# Mutating a minibinder against a DUF5919 domain-containing protein

The target is a DUF5919 domain-containing protein from Actinomycetes.

Target sequence: MDASSAYATRSEFLSHYPPHSLFDQAHTVRAVGLSLNLVCQQYPEQCLRHLVETGSEVHCLFLDPAGEAIKRREEEEGYTPGHLSGLTDLNIQTLKRARSRMSADARERMLIGTYDETVRFNIFIVDGSLCVMQPYLPAARGVDSPTFVLQRGSNGDGLFATFEQVMMSLWERGTPT

Starting binder: MADRFRFFFSDKKLREFIDELEEEVEARGFMSEEFRRLLREYREKRERGEILPPDEAYELLSDLLIELVRAP

Modelled complex:
């Protein structure tokens, strides 16, 4: 059954999809976006590490905290320079630290990378079947971005397939770190 | 059938989000004919006082998002 949904705010989304419900049983988690707070800040580091140690794949592609695109996004959101880049760098370093403490086999399952392009979407795909997508909009008005929860369709057409392709394209252009 | 979709936007939030999508497309300097058509149809319905049912609102947003992905 397709249980696709859309939430007008992040709070409403999180009340229906606590991070534990998304990630605790995941075999694969692929994420692209800006700072990826759903994975990095909303899910406990110890839980993420356990997930990877027990065999799961976790792939995270961040907006380059030293790049030009993140500076433009800070201006668009009305943040002070360095606010989003600092948060993003902190998240990257936290994941790298967690990875360095893993077994050799587990480290190979946690991929971390960056890209330097205008951020358009925050996309998380769990087990190749559930996609959480959050569009990034001009922030001159302080926008509360909605969250879309998409289910893989029977024929692969539709929003899930669309955003899966967006994510894959970004990974092809990303740089490991 | 349509009852199985979960859509959590008030009419006000739907309007605001569609306005934000238009601003994003305008900022990119590209708006496809299909995106423009969808916006025009929505706004005509809104001016007639028509409240979109959740399934129609979701379909509209889905179509707009697909067009947004196609913008450069």

Every structure and every verdict on binding here comes from computation rather than experiment.

## Step 1: Tyrosine in place of Asp19, valine in place of Ser62

With these two mutations, computed binding goes down sharply. The binder's Asp19, in helix 1, has no lasting contact with the target, whereas Ser62, in helix 3, rests against target Leu159. The variant cannot be placed reliably. Branched valine may fit poorly at 62, but either mutation could be responsible.

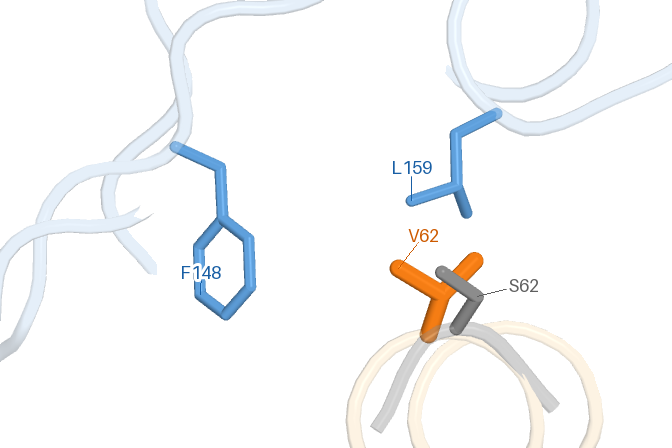
Valine (orange) in place of Ser62 (gray), overlaid on the earlier pose beside target Phe148 and Leu159 (blue). In every panel, a dashed line is a polar contact in that particular model; the text follows the consensus of the predictions, so the two can differ.

## Step 2: Tryptophan in place of Phe9, glutamine in place of Leu61

This pair makes a far poorer predicted binder than the starting design. The binder's loop residue Phe9 lies against target Ala6, Tyr7, Ala8 and Pro146, and its Leu61, in helix 3, meets target Phe148. No convincing complex emerges, perhaps because the larger ring crowds its site, the amide spoils a nonpolar contact, or both.

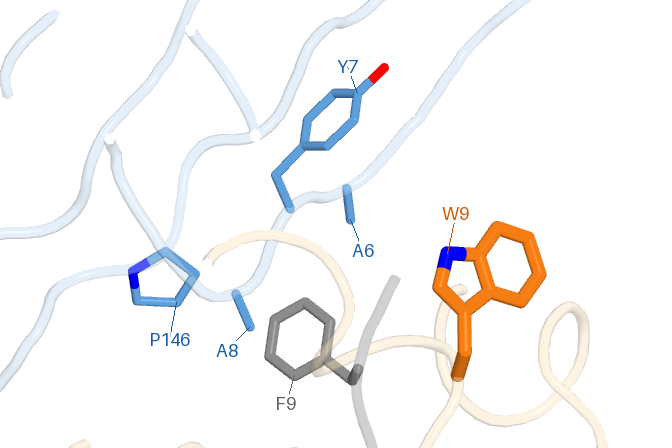
Tryptophan in place of Phe9, overlaid on the earlier pose with target Ala6, Tyr7, Ala8 and Pro146.

## Step 3: Valine in place of Arg4, alanine in place of Leu65

Predicted binding is much weaker, and the binder's placement becomes uncertain. Arg4, on the binder's strand, has no regular partner, while Leu65 in helix 3 covers target Met133 and Phe148. Alanine probably leaves a hydrophobic gap, although the strand mutation may also contribute.

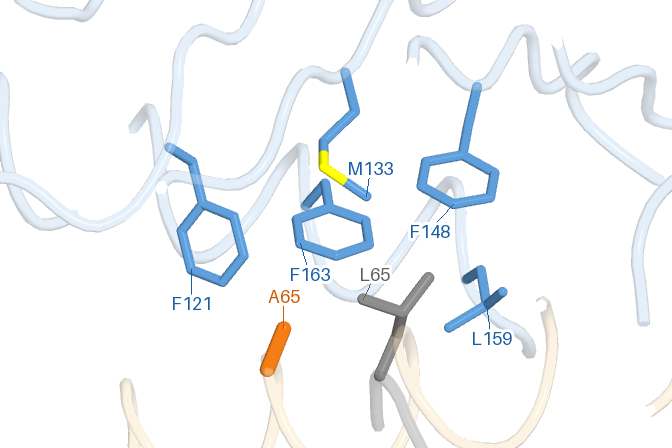
Alanine in place of Leu65, with target Phe121, Met133, Phe148, Leu159 and Phe163.

## Step 4: Glutamate in place of Asp19, tyrosine in place of Ile66

The variant scores below the current lead, still the starting design. Position 19 stays uninvolved. In helix 3, Ile66 touches target Leu159, but tyrosine leans on target Thr162 instead. Binder Tyr58 gains target Phe148, while binder Val69 loses target Val166, suggesting that the bulky ring disturbs the seating of the helix.

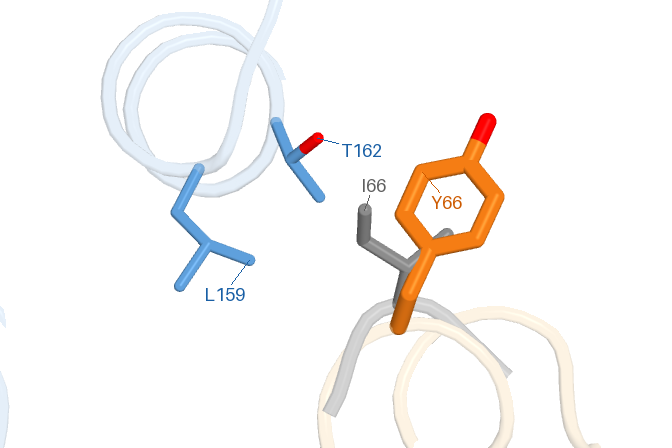
Tyrosine in place of Ile66, with target Leu159 and Thr162.

## Step 5: Tryptophan in place of Ser62

Computed binding goes down steeply. Serine sits against target Leu159, and with tryptophan there is no dependable binding arrangement. Since the variant carrying valine here also fares badly, space at this position appears limited.

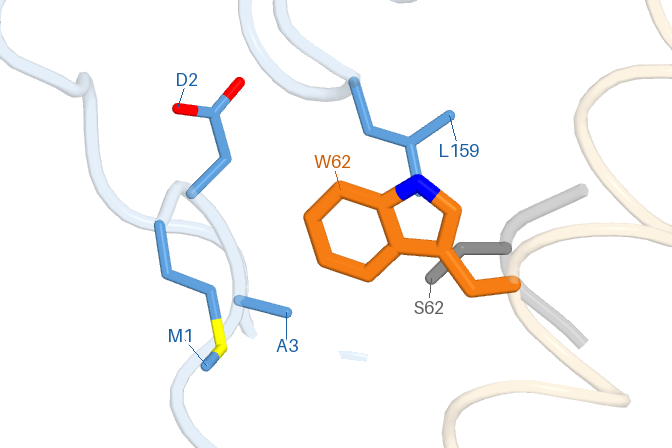
Tryptophan in place of Ser62, with target Met1, Asp2, Ala3 and Leu159.

## Step 6: Serine in place of Phe9

The result is a much poorer predicted binder. Serine keeps none of the ring's contacts with target Ala6, Tyr7, Ala8 and Pro146. The binder shifts, its Arg6 and Phe8 lose their backbone hydrogen bonds to target Ala6, and Phe8 leaves target Tyr7. Phe9 thus seems to anchor the neighbouring strand pairing.

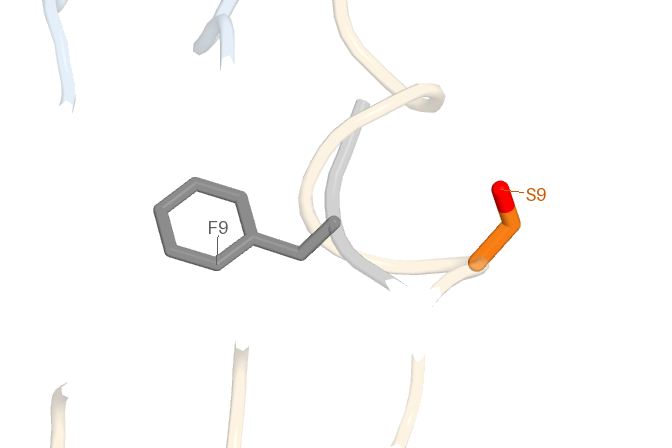
Serine in place of Phe9, with the old binder overlaid on the new pose and no target residue near enough to draw.

## Step 7: Methionine in place of Ala71

Predicted binding is stronger, and this variant becomes the current lead. Neither alanine nor methionine, in the binder's terminal loop, makes a persistent contact with the target, so the contacts leave the gain unexplained.

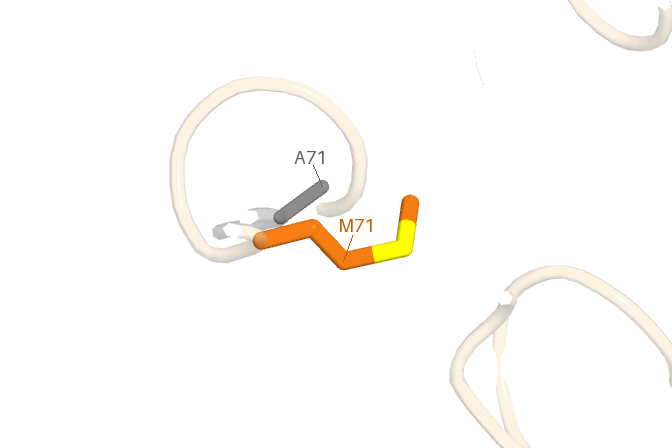
Methionine in place of Ala71, with no target residue near enough to draw.

## Step 8: Aspartate in place of Arg4, valine in place of Phe17

Together these score far below the current lead. Position 4 only grazes target Ser4 with either side chain. Phe17, in helix 1, spans target Pro135, Leu137, Pro146 and Phe148, of which valine retains only Pro146. New contacts from binder Glu23, Tyr58 and Met71 do not compensate. Lost nonpolar coverage is a plausible cause, though the charge reversal at 4 may matter too.

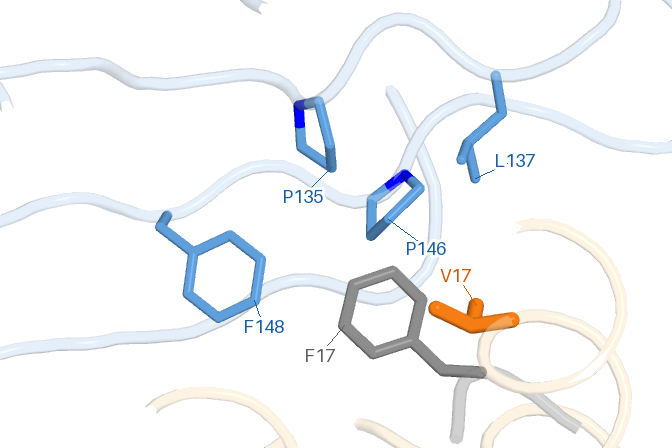
Valine in place of Phe17, with target Pro135, Leu137, Pro146 and Phe148.

## Step 9: Lysine in place of Leu65

Lysine makes predicted binding far weaker. In the current lead, Leu65 nestles against target Phe148 and Leu159, whereas the variant has no trustworthy placement. Burying a charge among these nonpolar side chains is probably too costly.

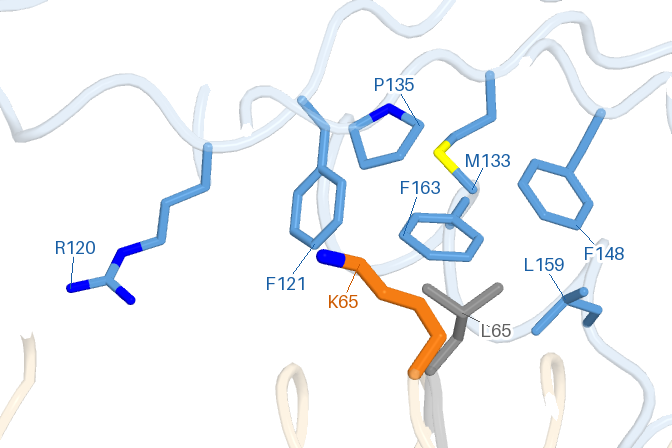
Lysine in place of Leu65, overlaid on the earlier pose near target residues including Met133, Phe148 and Leu159.

## Step 10: Phenylalanine in place of Leu68

Computed binding is essentially unchanged, and the mutation is not kept. Both side chains reach from helix 3 to target Phe121. The site apparently accepts an aromatic ring without rewarding it.

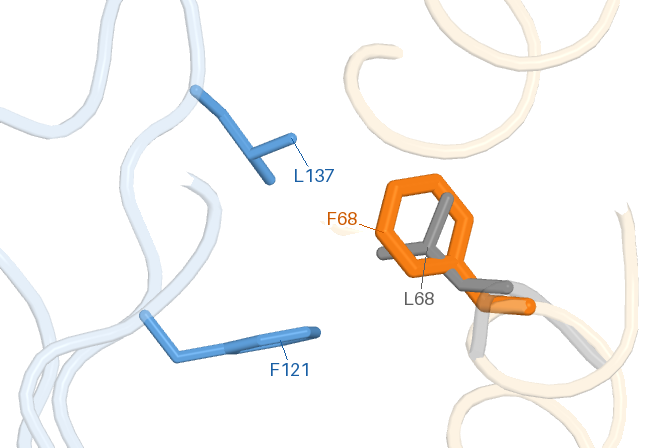
Phenylalanine in place of Leu68, with target Phe121 and Leu137.

## Step 11: Tryptophan in place of Glu24, glutamate in place of Val69

This variant is a far poorer predicted binder, with no reliable position on the target. Glu24, in helix 1, touches target Leu137. Val69, in helix 3, fits among target Phe121, Thr162, Phe163 and Val166. A carboxylate should suit that largely hydrophobic patch badly, but its effect cannot be separated from the added bulk at 24.

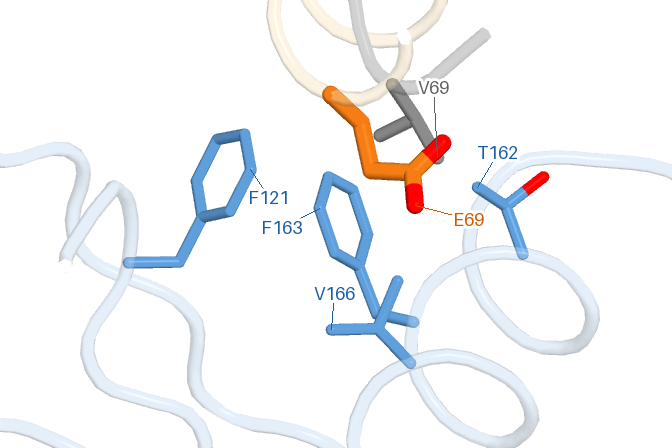
Glutamate in place of Val69, with target Phe121, Thr162, Phe163 and Val166.

## Step 12: Valine in place of Phe8, tryptophan in place of Phe17

Computed binding goes down by a wide margin. On the strand, valine preserves the backbone bond to target Ala6 and the contact with Tyr7, and adds target Glu12. Tryptophan at 17 keeps target Pro146, reaches Ala8 and hydrogen-bonds to the Asp144 backbone, but gives up Pro135, Leu137 and Phe148. Binder Phe7 also loses target Ala6. Abandoning the hydrophobic patch may outweigh the new bond, although neither mutation is tested alone.

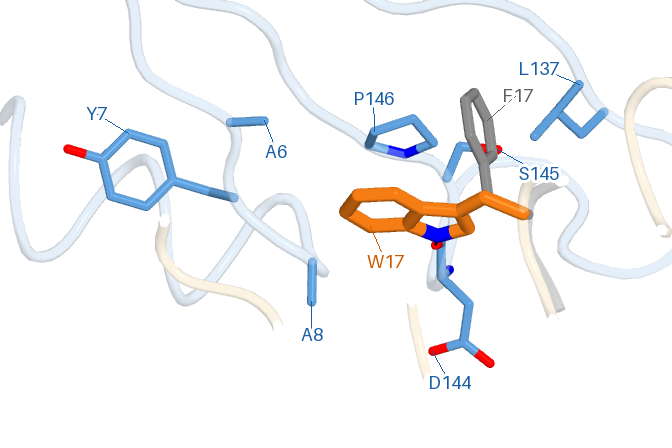
Tryptophan in place of Phe17, with target residues including Ala8, Leu137, Asp144 and Pro146.

## Step 13: Threonine in place of Arg6

Predicted binding is much weaker. The binder's Arg6 pairs through its backbone with target Ser4 and Ala6 and lies against Ser5. Threonine merely brushes target Ala6, and binder Phe5 loses target Ser4. Although threonine generally favors strands, this pairing seems to depend on the side chain it replaces.

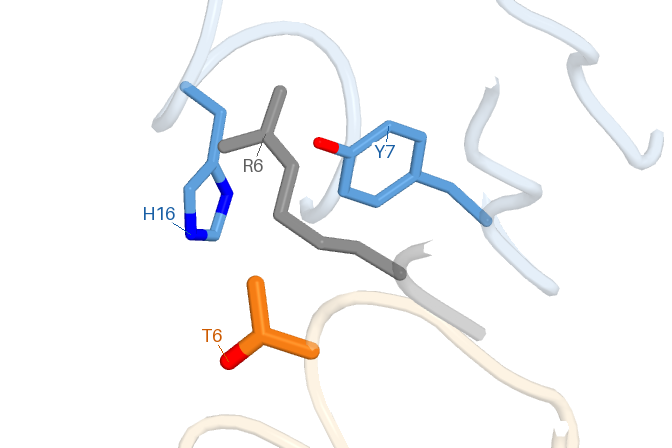
Threonine in place of Arg6, with the old binder overlaid on the new pose near target Tyr7 and His16.

## Step 14: Methionine in place of Arg4

The variant scores far below the current lead. Arginine only skims target Ser4, and methionine only skims target Ser5, yet the binder moves and its Arg6 loses the backbone bond to target Ser4. Position 4 may influence strand alignment more than its faint contacts suggest.

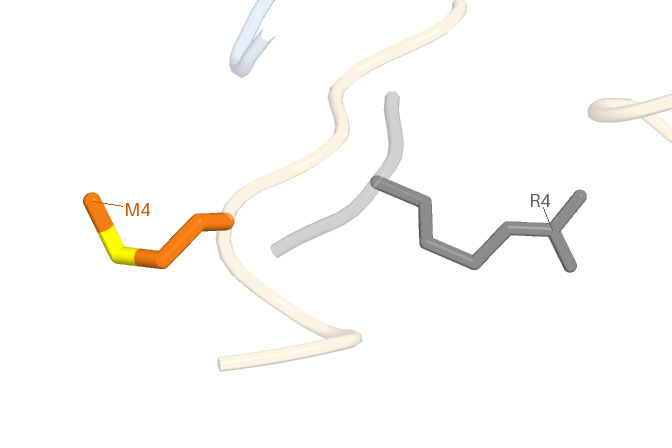
Methionine in place of Arg4, with the old binder overlaid on the new pose and no target residue within drawing range.

## Step 15: Alanine in place of Glu20

Computed binding goes up sharply, and Ala20 joins Met71 in the current lead. Glu20, in helix 1, presses on target Ala139, while alanine lightly touches target Leu137, Ala140 and Val143. Binder Phe8 gains a backbone bond to target Ala8 and binder Tyr58 reaches target Phe148, though the binder's Phe5 and Phe9 lose target Ser4 and Pro146, respectively. Removing a long, charged side chain may let the surfaces settle together.

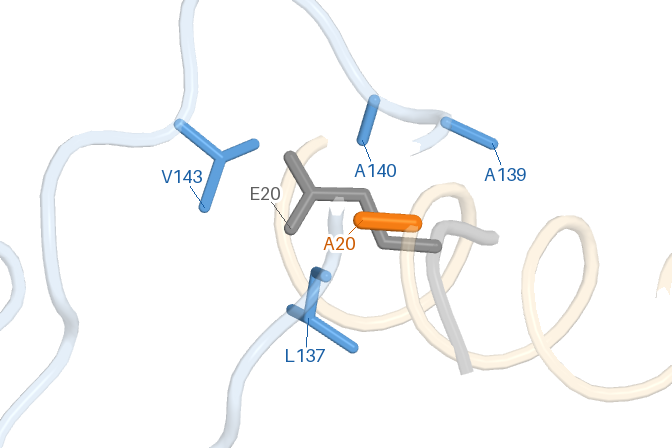
Alanine in place of Glu20, with target Leu137, Ala139, Ala140 and Val143.

## Step 16: Asparagine in place of Arg4, methionine in place of Leu68

The pair gives a better predicted binder, and both mutations carry forward. Asparagine rests on target Ala3, where arginine had only glancing contact with target Ser4 and Ser5. Position 68 trades contact with target Phe121 for a backbone hydrogen bond to target Arg120. Binder Arg28 no longer sits near that arginine, possibly easing repulsion, though binder Glu24 loses its salt bridge to it. Binder Phe9 regains target Pro146, and binder Ala20 settles against target Leu137 and Arg141. Neither mutation can be credited alone.

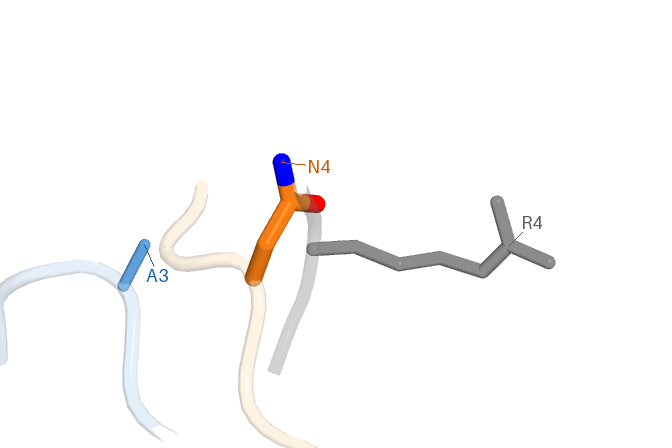
Asparagine in place of Arg4, with target Ala3.

## Step 17: Arginine in place of Lys13

Predicted binding is far weaker, despite the conserved charge. Lys13, in helix 1, touches target Ala8, and arginine keeps that contact while adding a hydrogen bond to the same residue's backbone. However, binder Ala20 loses target Leu137 and Arg141, and binder Glu24 also stops lying against Arg141. Accommodating arginine may cost packing farther along the helix.

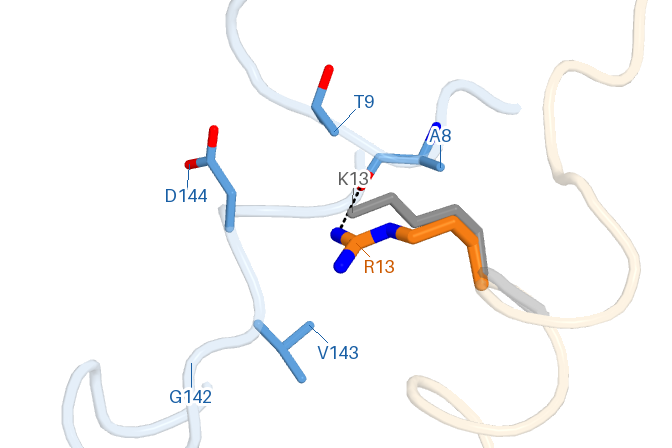
Arginine in place of Lys13, with target Ala8, Thr9, Gly142, Val143 and Asp144.

## The resulting design

The best design is that of step 16, which carries Asn4, Ala20, Met68 and Met71. Its predicted binding is far stronger than that of the starting design, and its interface is modelled with confidence.

Final binder: MADNFRFFFSDKKLREFIDALEEEVEARGFMSEEFRRLLREYREKRERGEILPPDEAYELLSDLLIEMVRMP

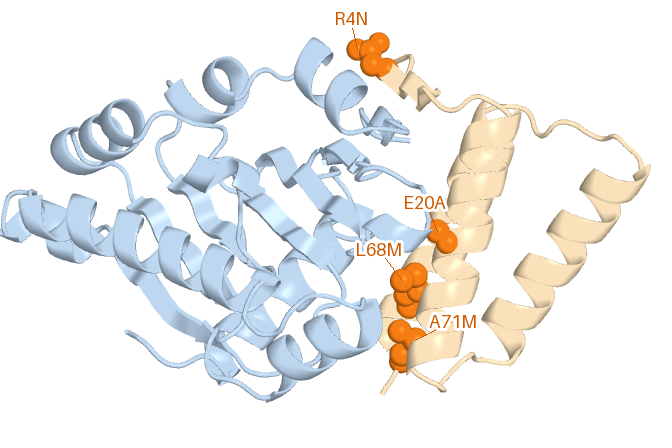
The final complex, with the target pale blue, the binder pale orange and the mutated side chains as orange spheres.

## What this target wants from a binder

The predictions favor a binder strand whose Arg6 and Phe8 pair with the backbone of target Ser4, Ala6 and Ala8, with phenylalanine at 9 as an apparent anchor. Threonine at 6, serine at 9 and methionine at 4 each disrupt the pairing. Asparagine at 4 is favored in combination with methionine at 68.

In helix 1, they favor phenylalanine at 17 over target Pro135, Leu137, Pro146 and Phe148, small uncharged alanine at 20, and lysine rather than arginine at 13. Nearby, binder Glu24 forms modelled salt bridges with target Arg73 and Arg141, as does binder Arg28 with target Glu76.

In helix 3, they favor aliphatic Leu61, Leu65, Ile66 and Val69 against the target surface around Phe121, Met133, Phe148, Leu159 and Phe163, with a small residue at 62. Position 68 is more tolerant. The predictions argue against placing charge on this surface, adding bulk at 62 or 66, and accepting a new side-chain hydrogen bond at the expense of broad hydrophobic packing.